Editing a minibinder against a carboxymuconolactone decarboxylase-like protein

The target is a carboxymuconolactone decarboxylase-like domain-containing protein from Eurotiomycetes.

Target sequence: MNSNQAKHAVTANDGPETNTDMSEPQRSEKYLLGEKMVVEFLGKPYQLGKSNIFSETLREYTFEHTLSSYARPGLTFRERNLLNIALFIATNREHELRINLQSTEHNGLSKEDTAEAIRHCMLYTGMAAGRDAFLVASELLG

Starting binder sequence: MKEADEFLKSQGFTEEERETILEFYEILKNAKDAEVAYYVAALFQRKGADEFAEEAFEKWKRLK

The two are predicted to dock like this:
């Protein structure tokens, strides 16, 4: 019986129907794999902030296509972390750079390793991009 | 799953390691996509869970 919904309860009407639909969305096997792989790579839970159509669409794509790919053999998380840092410096993607700097120690990169990686990238990206990367790294890892 | 946990404990895995391995094992048990089984096998090898990797490779062979 619906005893826990004793109120007339416009909220109960909205809640129960949405609870049933929302409690078990159909997620692909790769999504479920990616959901676990993000914790393995970052060393912490993945946070997207508010739940809305934009963040949920991003989450679905990220877990199913991006993070599930991290389970593939051939590259270590250390190597993937270095590649990501280099790419995000070169493409000027500060948000992604911040995420990948914060995962470095979990993935076996010391602060010294990370500074050397940024310095190496600066040889090819130029002073401005390298300086911005060092400032971000100093803020997050310093 | 209790038997798998006890096996991992007997092999010296920490509680955190066992929890992680068992989460991926649940994914393997429900897998219908051969690629997922293959990826989980590779992950088990990386974590040194060789018996679990062998089971995942066998499932991959059945699914591919």
């Amino acid at each position: 019986m619906n005893s826990n919904q004793a109120k007339h309860a416009v909220t109960a009407n909205d809640g129960p129907e949405t609870n049933t639909d929302m409690s078990e969305p159909q997620r692909s096997e790769k999504y479920l794999l990616g959901e676990k792989m993000v914790v393995e790579f970052l060393g912490k839970p993945y946070q997207l902030g508010k739940s809305n159509i934009f963040s949920e669409t991003l989450r679905e794509y990220t877990f199913e296509h991006t993070l599930s790919s991290y389970a593939r053999p051939g590259l270590t998380f250390r190597e993937r972390n270095l590649l990501n840092i280099a790419l995000f410096i070169a493409t000027n993607r500060e948000h992604e750079l911040r995420i990948n700097l914060q995962s470095t120690e979990h993935n076996g990169l010391s602060k010294e390793d990370t500074a050397e990686a940024i310095r190496h990238c600066m040889l090819y990206t130029g002073m401005a991009a390298g300086r911005d990367a060092f400032l971000v790294a100093s803020e997050l890892l310093g | 799953m209790k038997e798998a946990d006890e096996f991992l404990k007997s092999q010296g895995f920490t509680e955190e390691e066992r929890e992680t391995i068992l989460e991926f094992y649940e994914i393997l048990k429900n897998a219908k996509d051969a690629e997922v089984a293959y990826y989980v096998a590779a992950l088990f090898q990386r974590k040194g869970a060789d018996e679990f990797a062998e089971e995942a490779f066998e499932k991959w062979k059945r699914l591919k």

All structures and binding outcomes here are computed predictions, not measurements.

The first candidate is A42S, and computed binding stays about the same. Binder A42, in helix 3, rests against target P73, and serine does likewise. Its hydroxyl finds no partner here, which may be why so little changes. The starting binder remains the best design so far.

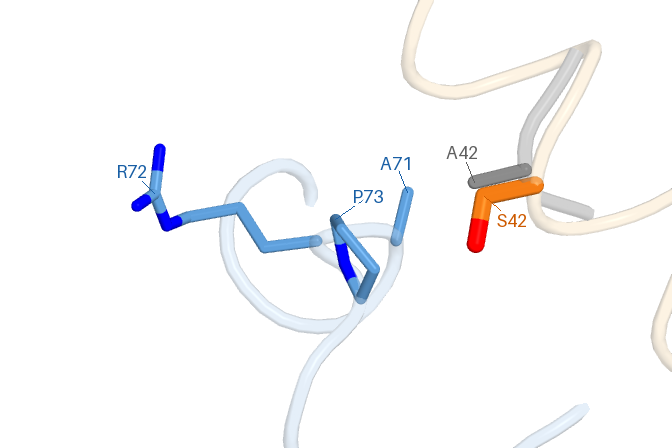
A42S near target A71, R72 and P73, with the old side chain gray, the new one orange and target residues blue. Each close-up shows one of several predicted models, with close polar atoms joined by dashes; only those that persist from model to model count as bonds in the text.

With K32H+E35W, computed binding goes down sharply. Binder K32, in a loop, had a backbone hydrogen bond to target E29, and binder E35, in helix 3, had a salt bridge with target K30. The candidate cannot be placed reliably on the target. Losing the charge pair is a plausible cause, but the two edits cannot be separated.

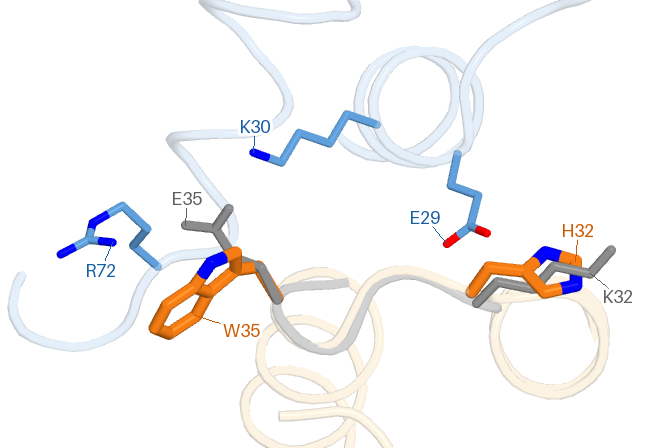
K32H+E35W overlaid on the earlier design's pose, with target E29, K30 and R72.

E23K+K47N is a far poorer predicted binder. Binder E23, in helix 2, lay against target K36, so lysine there would bring two positive charges together. Asparagine removes the charge that binder K47, in helix 3, used to pair with target E40. Either could hurt, though no dependable complex emerges to check.

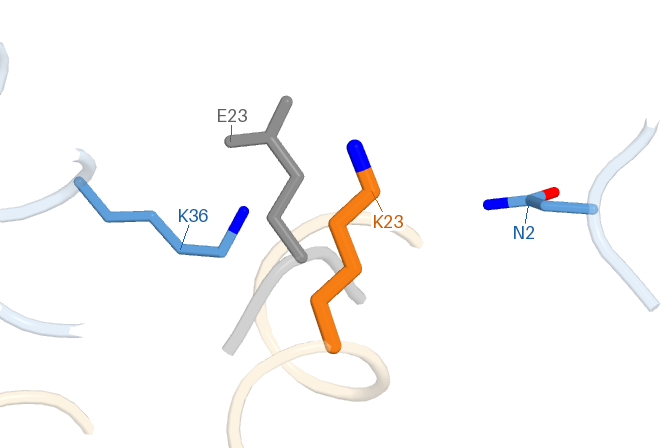
E23K with target N2 and K36.

A31D+K47N is strongly disfavored by the calculation. Binder loop residue A31 only grazed target E29, and aspartate would put a second acid nearby. The binding arrangement is again uncertain. Suspicion falls on K47N, which this candidate shares with the previous one, but neither tests it alone.

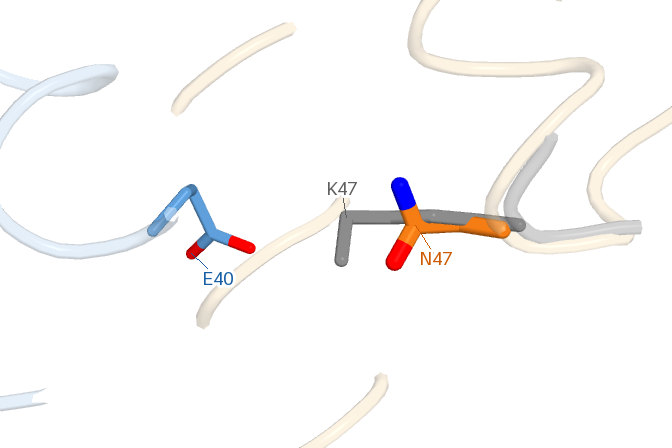
K47N superimposed on the earlier design's pose, beside target E40.

L43V comes out far ahead in the prediction. In binder helix 3, leucine contacted target M37, while valine touches both M37 and A71 as the binder shifts position. The shorter hydrophobic side chain probably lets the helix settle more snugly onto this nonpolar patch. This becomes the best design so far.

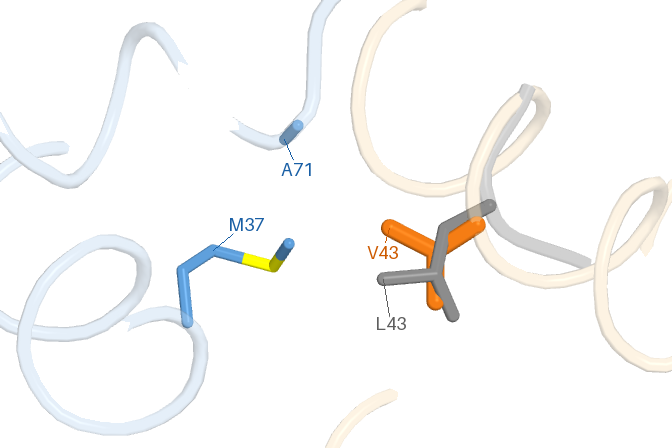
L43V with target M37 and A71.

Adding K29I sends computed binding steeply down, so it is dropped. Binder position 29, in helix 2, has no consistent contact with the target as either lysine or isoleucine. The binder moves on the target, but direct contacts do not explain the loss.

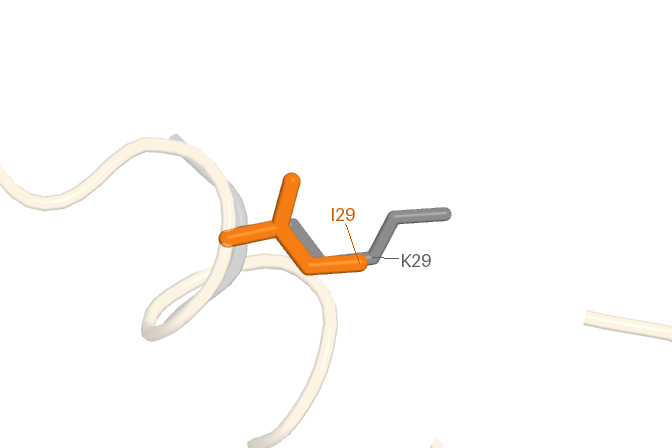
K29I, with no target residue close enough to draw.

T20S+Y39L is expected to be a stronger binder. In binder helix 2, T20 scarcely reached target E40, whereas serine hydrogen bonds to it. In helix 3, leucine keeps tyrosine's packing against target L33, A71 and R72 but gives up its hydrogen bond to R72. The binder shifts, and its R46 gains a hydrogen bond to the backbone of target Y70. The new bonds may outweigh the lost one, though neither edit can take sole credit. Both join L43V in the best design so far.

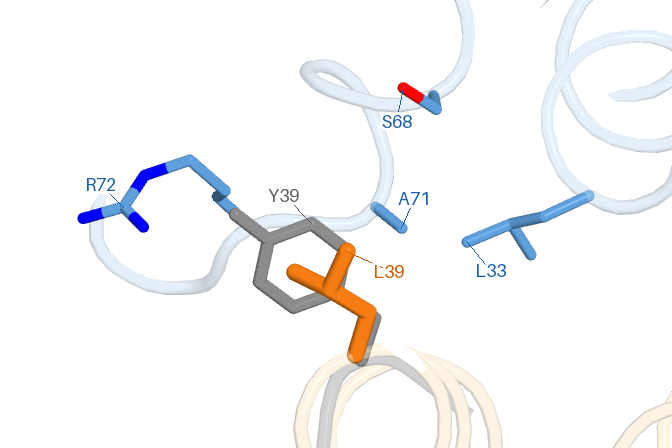
Y39L with target L33, S68, A71 and R72.

S20N+E35W comes out far behind in the prediction. It replaces the binder serine that hydrogen bonds to target E40 and the glutamate that pairs with target K30. Disturbing both polar links may be too much, but the modelled placement is too uncertain to show what the new residues do.

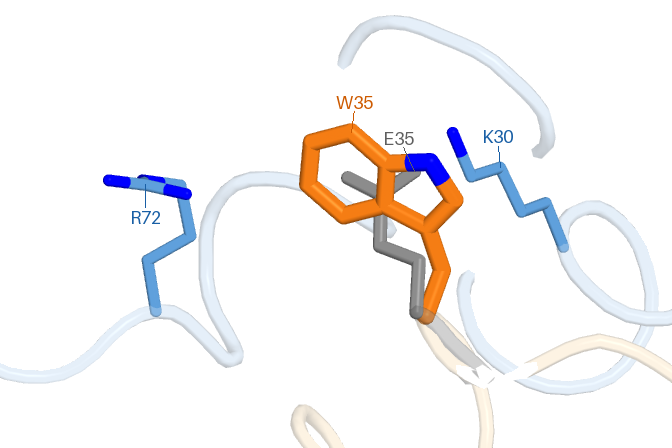
E35W overlaid on the earlier design's pose, with target K30 and R72.

D33Y makes a much poorer predicted binder. Binder D33, in the loop, had a backbone hydrogen bond to target E29. Tyrosine could in principle keep such a bond, yet the candidate finds no reliable position on the target. Perhaps the small aspartate suits the loop's shape better than a bulky ring.

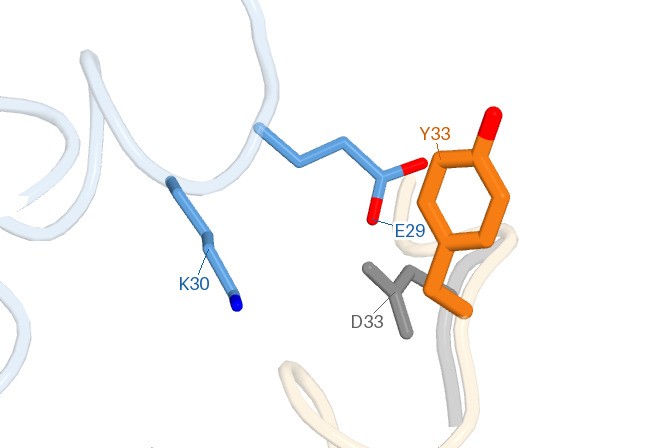
D33Y superimposed on the earlier design's pose, with target E29 and K30.

With A41G+A42S+K64Q, computed binding goes up. Binder S42 keeps the contact with target P73 and now hydrogen bonds to the backbone of target A71, while binder I27 gains packing against target L32. Binder positions 41, in helix 3, and 64, at the chain's end, make no lasting target contact before or after. Since A42S alone was neutral in the starting binder, its new bond may depend on the neighboring glycine or the earlier shifts. All three edits are carried into the best design so far.

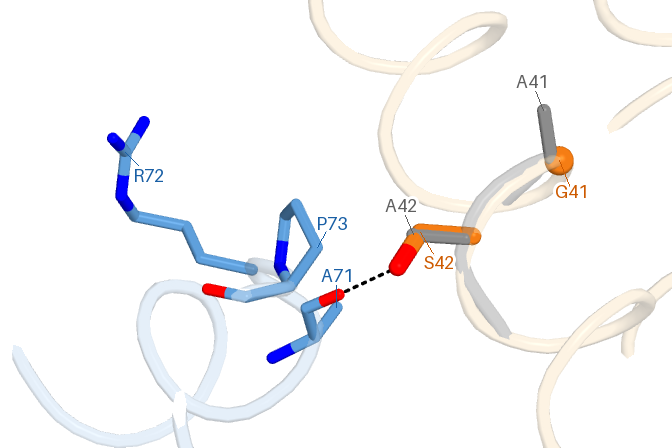
A41G+A42S with target A71, R72 and P73.

The calculation heavily disfavors D33H+K47R. Locally, little looks amiss: binder H33 keeps the backbone bond to target E29 and adds further hydrogen bonding and packing there, and binder R47 still pairs with target E40. However, binder R46 loses its bond to the backbone of target Y70 and its contact with target F77. That indirect loss may be the cause, and either edit could be responsible.

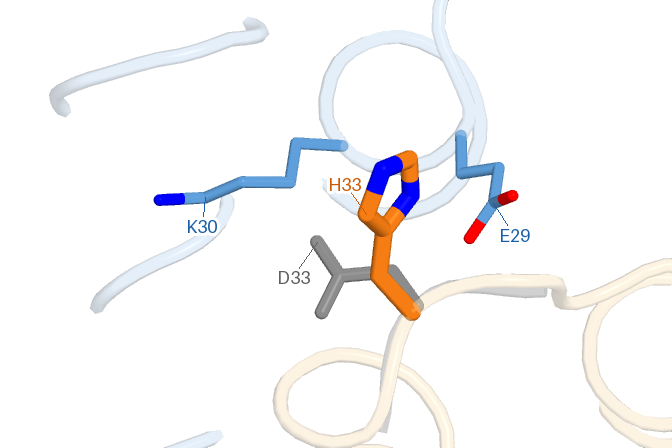
D33H with target E29 and K30.

E19A+K47D is expected to be a much weaker binder. Binder position 19, in helix 2, has no regular target partner either way, but D47 replaces the salt bridge to target E40 with neighboring negative charges. Binder R46 now pairs with E40 and lets go of target F77 and the backbones of Y70 and R72. The charge reversal thus seems to cost twice, through repulsion and by diverting the arginine.

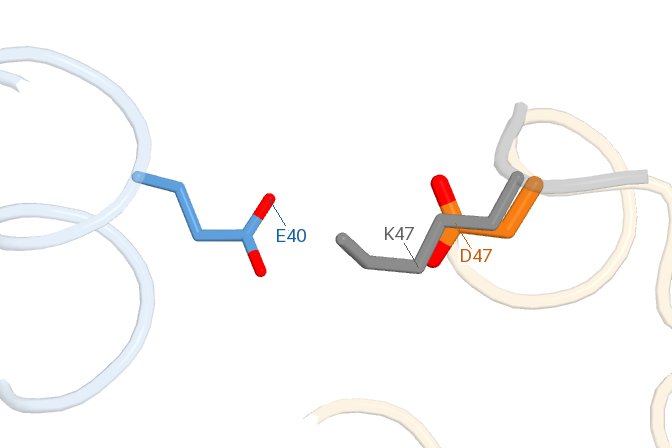
K47D with target E40.

For E19D+E35H+R46F, computed binding goes down a long way. Binder R46, in helix 3, hydrogen bonded to the backbones of target Y70, A71 and R72 and leaned on F77. Phenylalanine has no side-chain donors for backbone carbonyls and holds no stable contact. Binder H35 trades the salt bridge with target K30 for a hydrogen bond, and binder D19 stays out of the interface. Losing the arginine is the likeliest explanation, although it is not isolated.

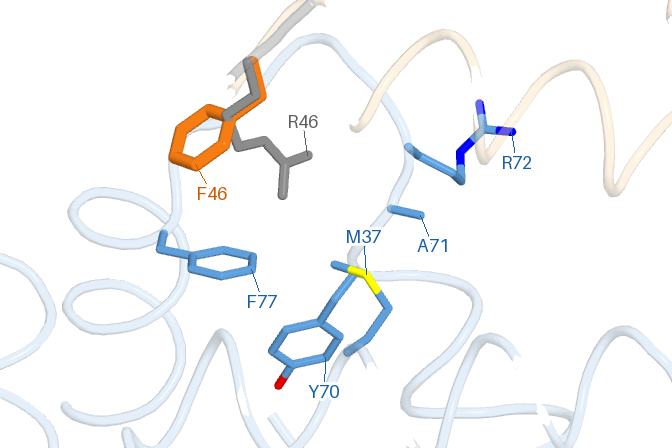
R46F with target M37, Y70, A71, R72 and F77.

K32I lands far behind in the prediction. The binder loop keeps its backbone hydrogen bond to target E29, so the contacts leave this unexplained. Lysine's positive charge may help near that acid, or branched isoleucine may suit the loop poorly.

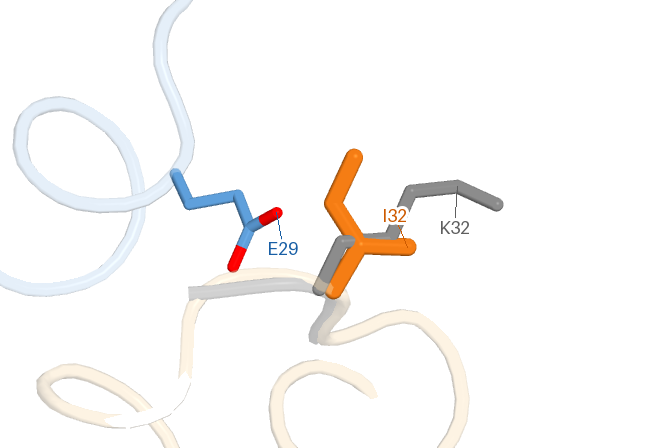
K32I with target E29.

E35W alone is a poorer predicted binder. Glutamate packed against target K30 and formed a salt bridge with it, whereas tryptophan only brushes target K30 and R72. Binder R46 also loses contact with target F77. Aromatic bulk appears to be no substitute for a complementary charge here.

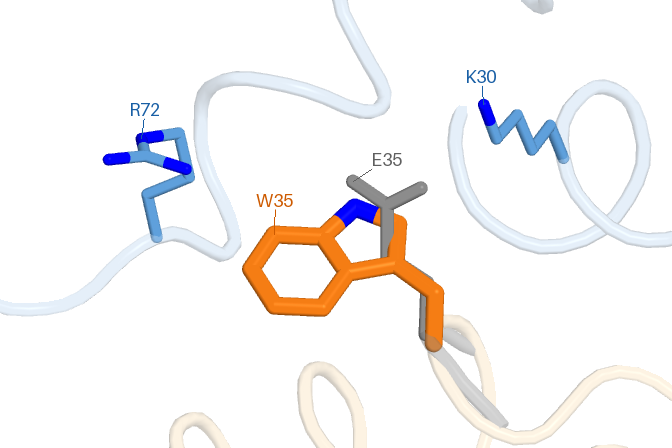
E35W with target K30 and R72.

D33Y, now made on the design carrying A41G+A42S+K64Q, is disfavored by the calculation, though less severely than before. Binder Y33 keeps the backbone bond to target E29 and also packs against it. As with histidine, extra contact comes without a predicted gain, which suggests that aspartate matters for the loop itself.

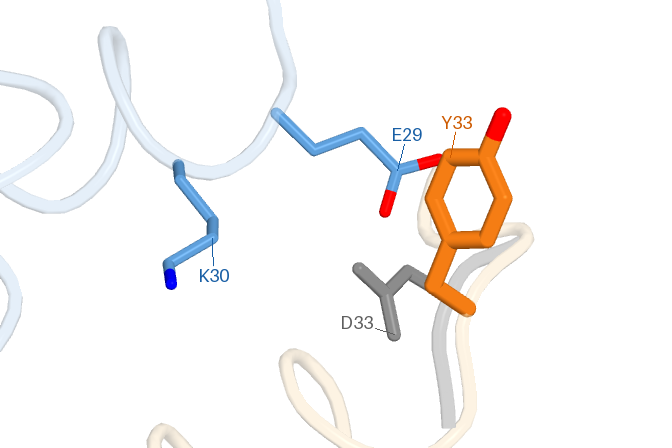
D33Y with target E29 and K30.

The best design overall carries T20S+Y39L+A41G+A42S+L43V+K64Q and is a far better predicted binder than the start.

Final binder sequence: MKEADEFLKSQGFTEEERESILEFYEILKNAKDAEVAYLVGSVFQRKGADEFAEEAFEKWKRLQ

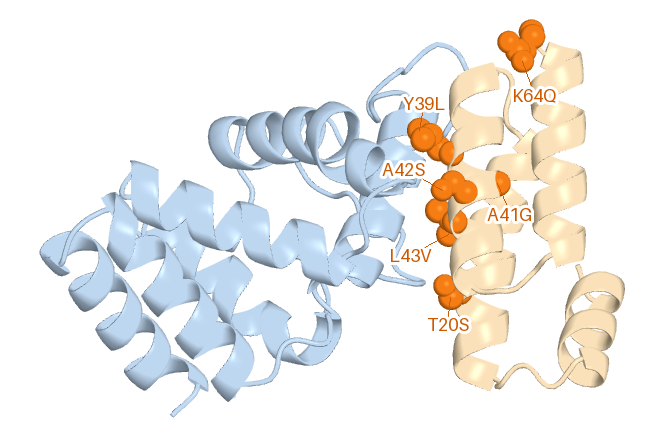
The whole final complex, with the target pale blue, the binder pale orange and side chains that differ from the start as orange spheres.

Against this target, the predictions favor a compact hydrophobic center. Binder V43, the clearest single gain, sits on target M37 and A71. Binder L39 covers target L33, A71 and R72, and the unedited binder F24 spans target L33, K36, M37 and E40. Around this center, the favored design has hydrogen bond donors: serine at binder 20 for target E40, serine at binder 42 for the backbone of target A71, and arginine at binder 46 for the target backbone from Y70 to R72, with packing on F77.

The predictions also favor complementary charges, with binder E23, E35 and K47 facing target K36, K30 and E40 respectively, and they favor keeping binder K32 and D33 in the loop beside target E29. They argue against rings at binder 33 and 35, isoleucine at binder 29 or 32 and, from combined edits only, removing or reversing the charge at binder 47. Watch binder R46 even when editing elsewhere, since every candidate seen to lose its contacts comes out behind in the prediction.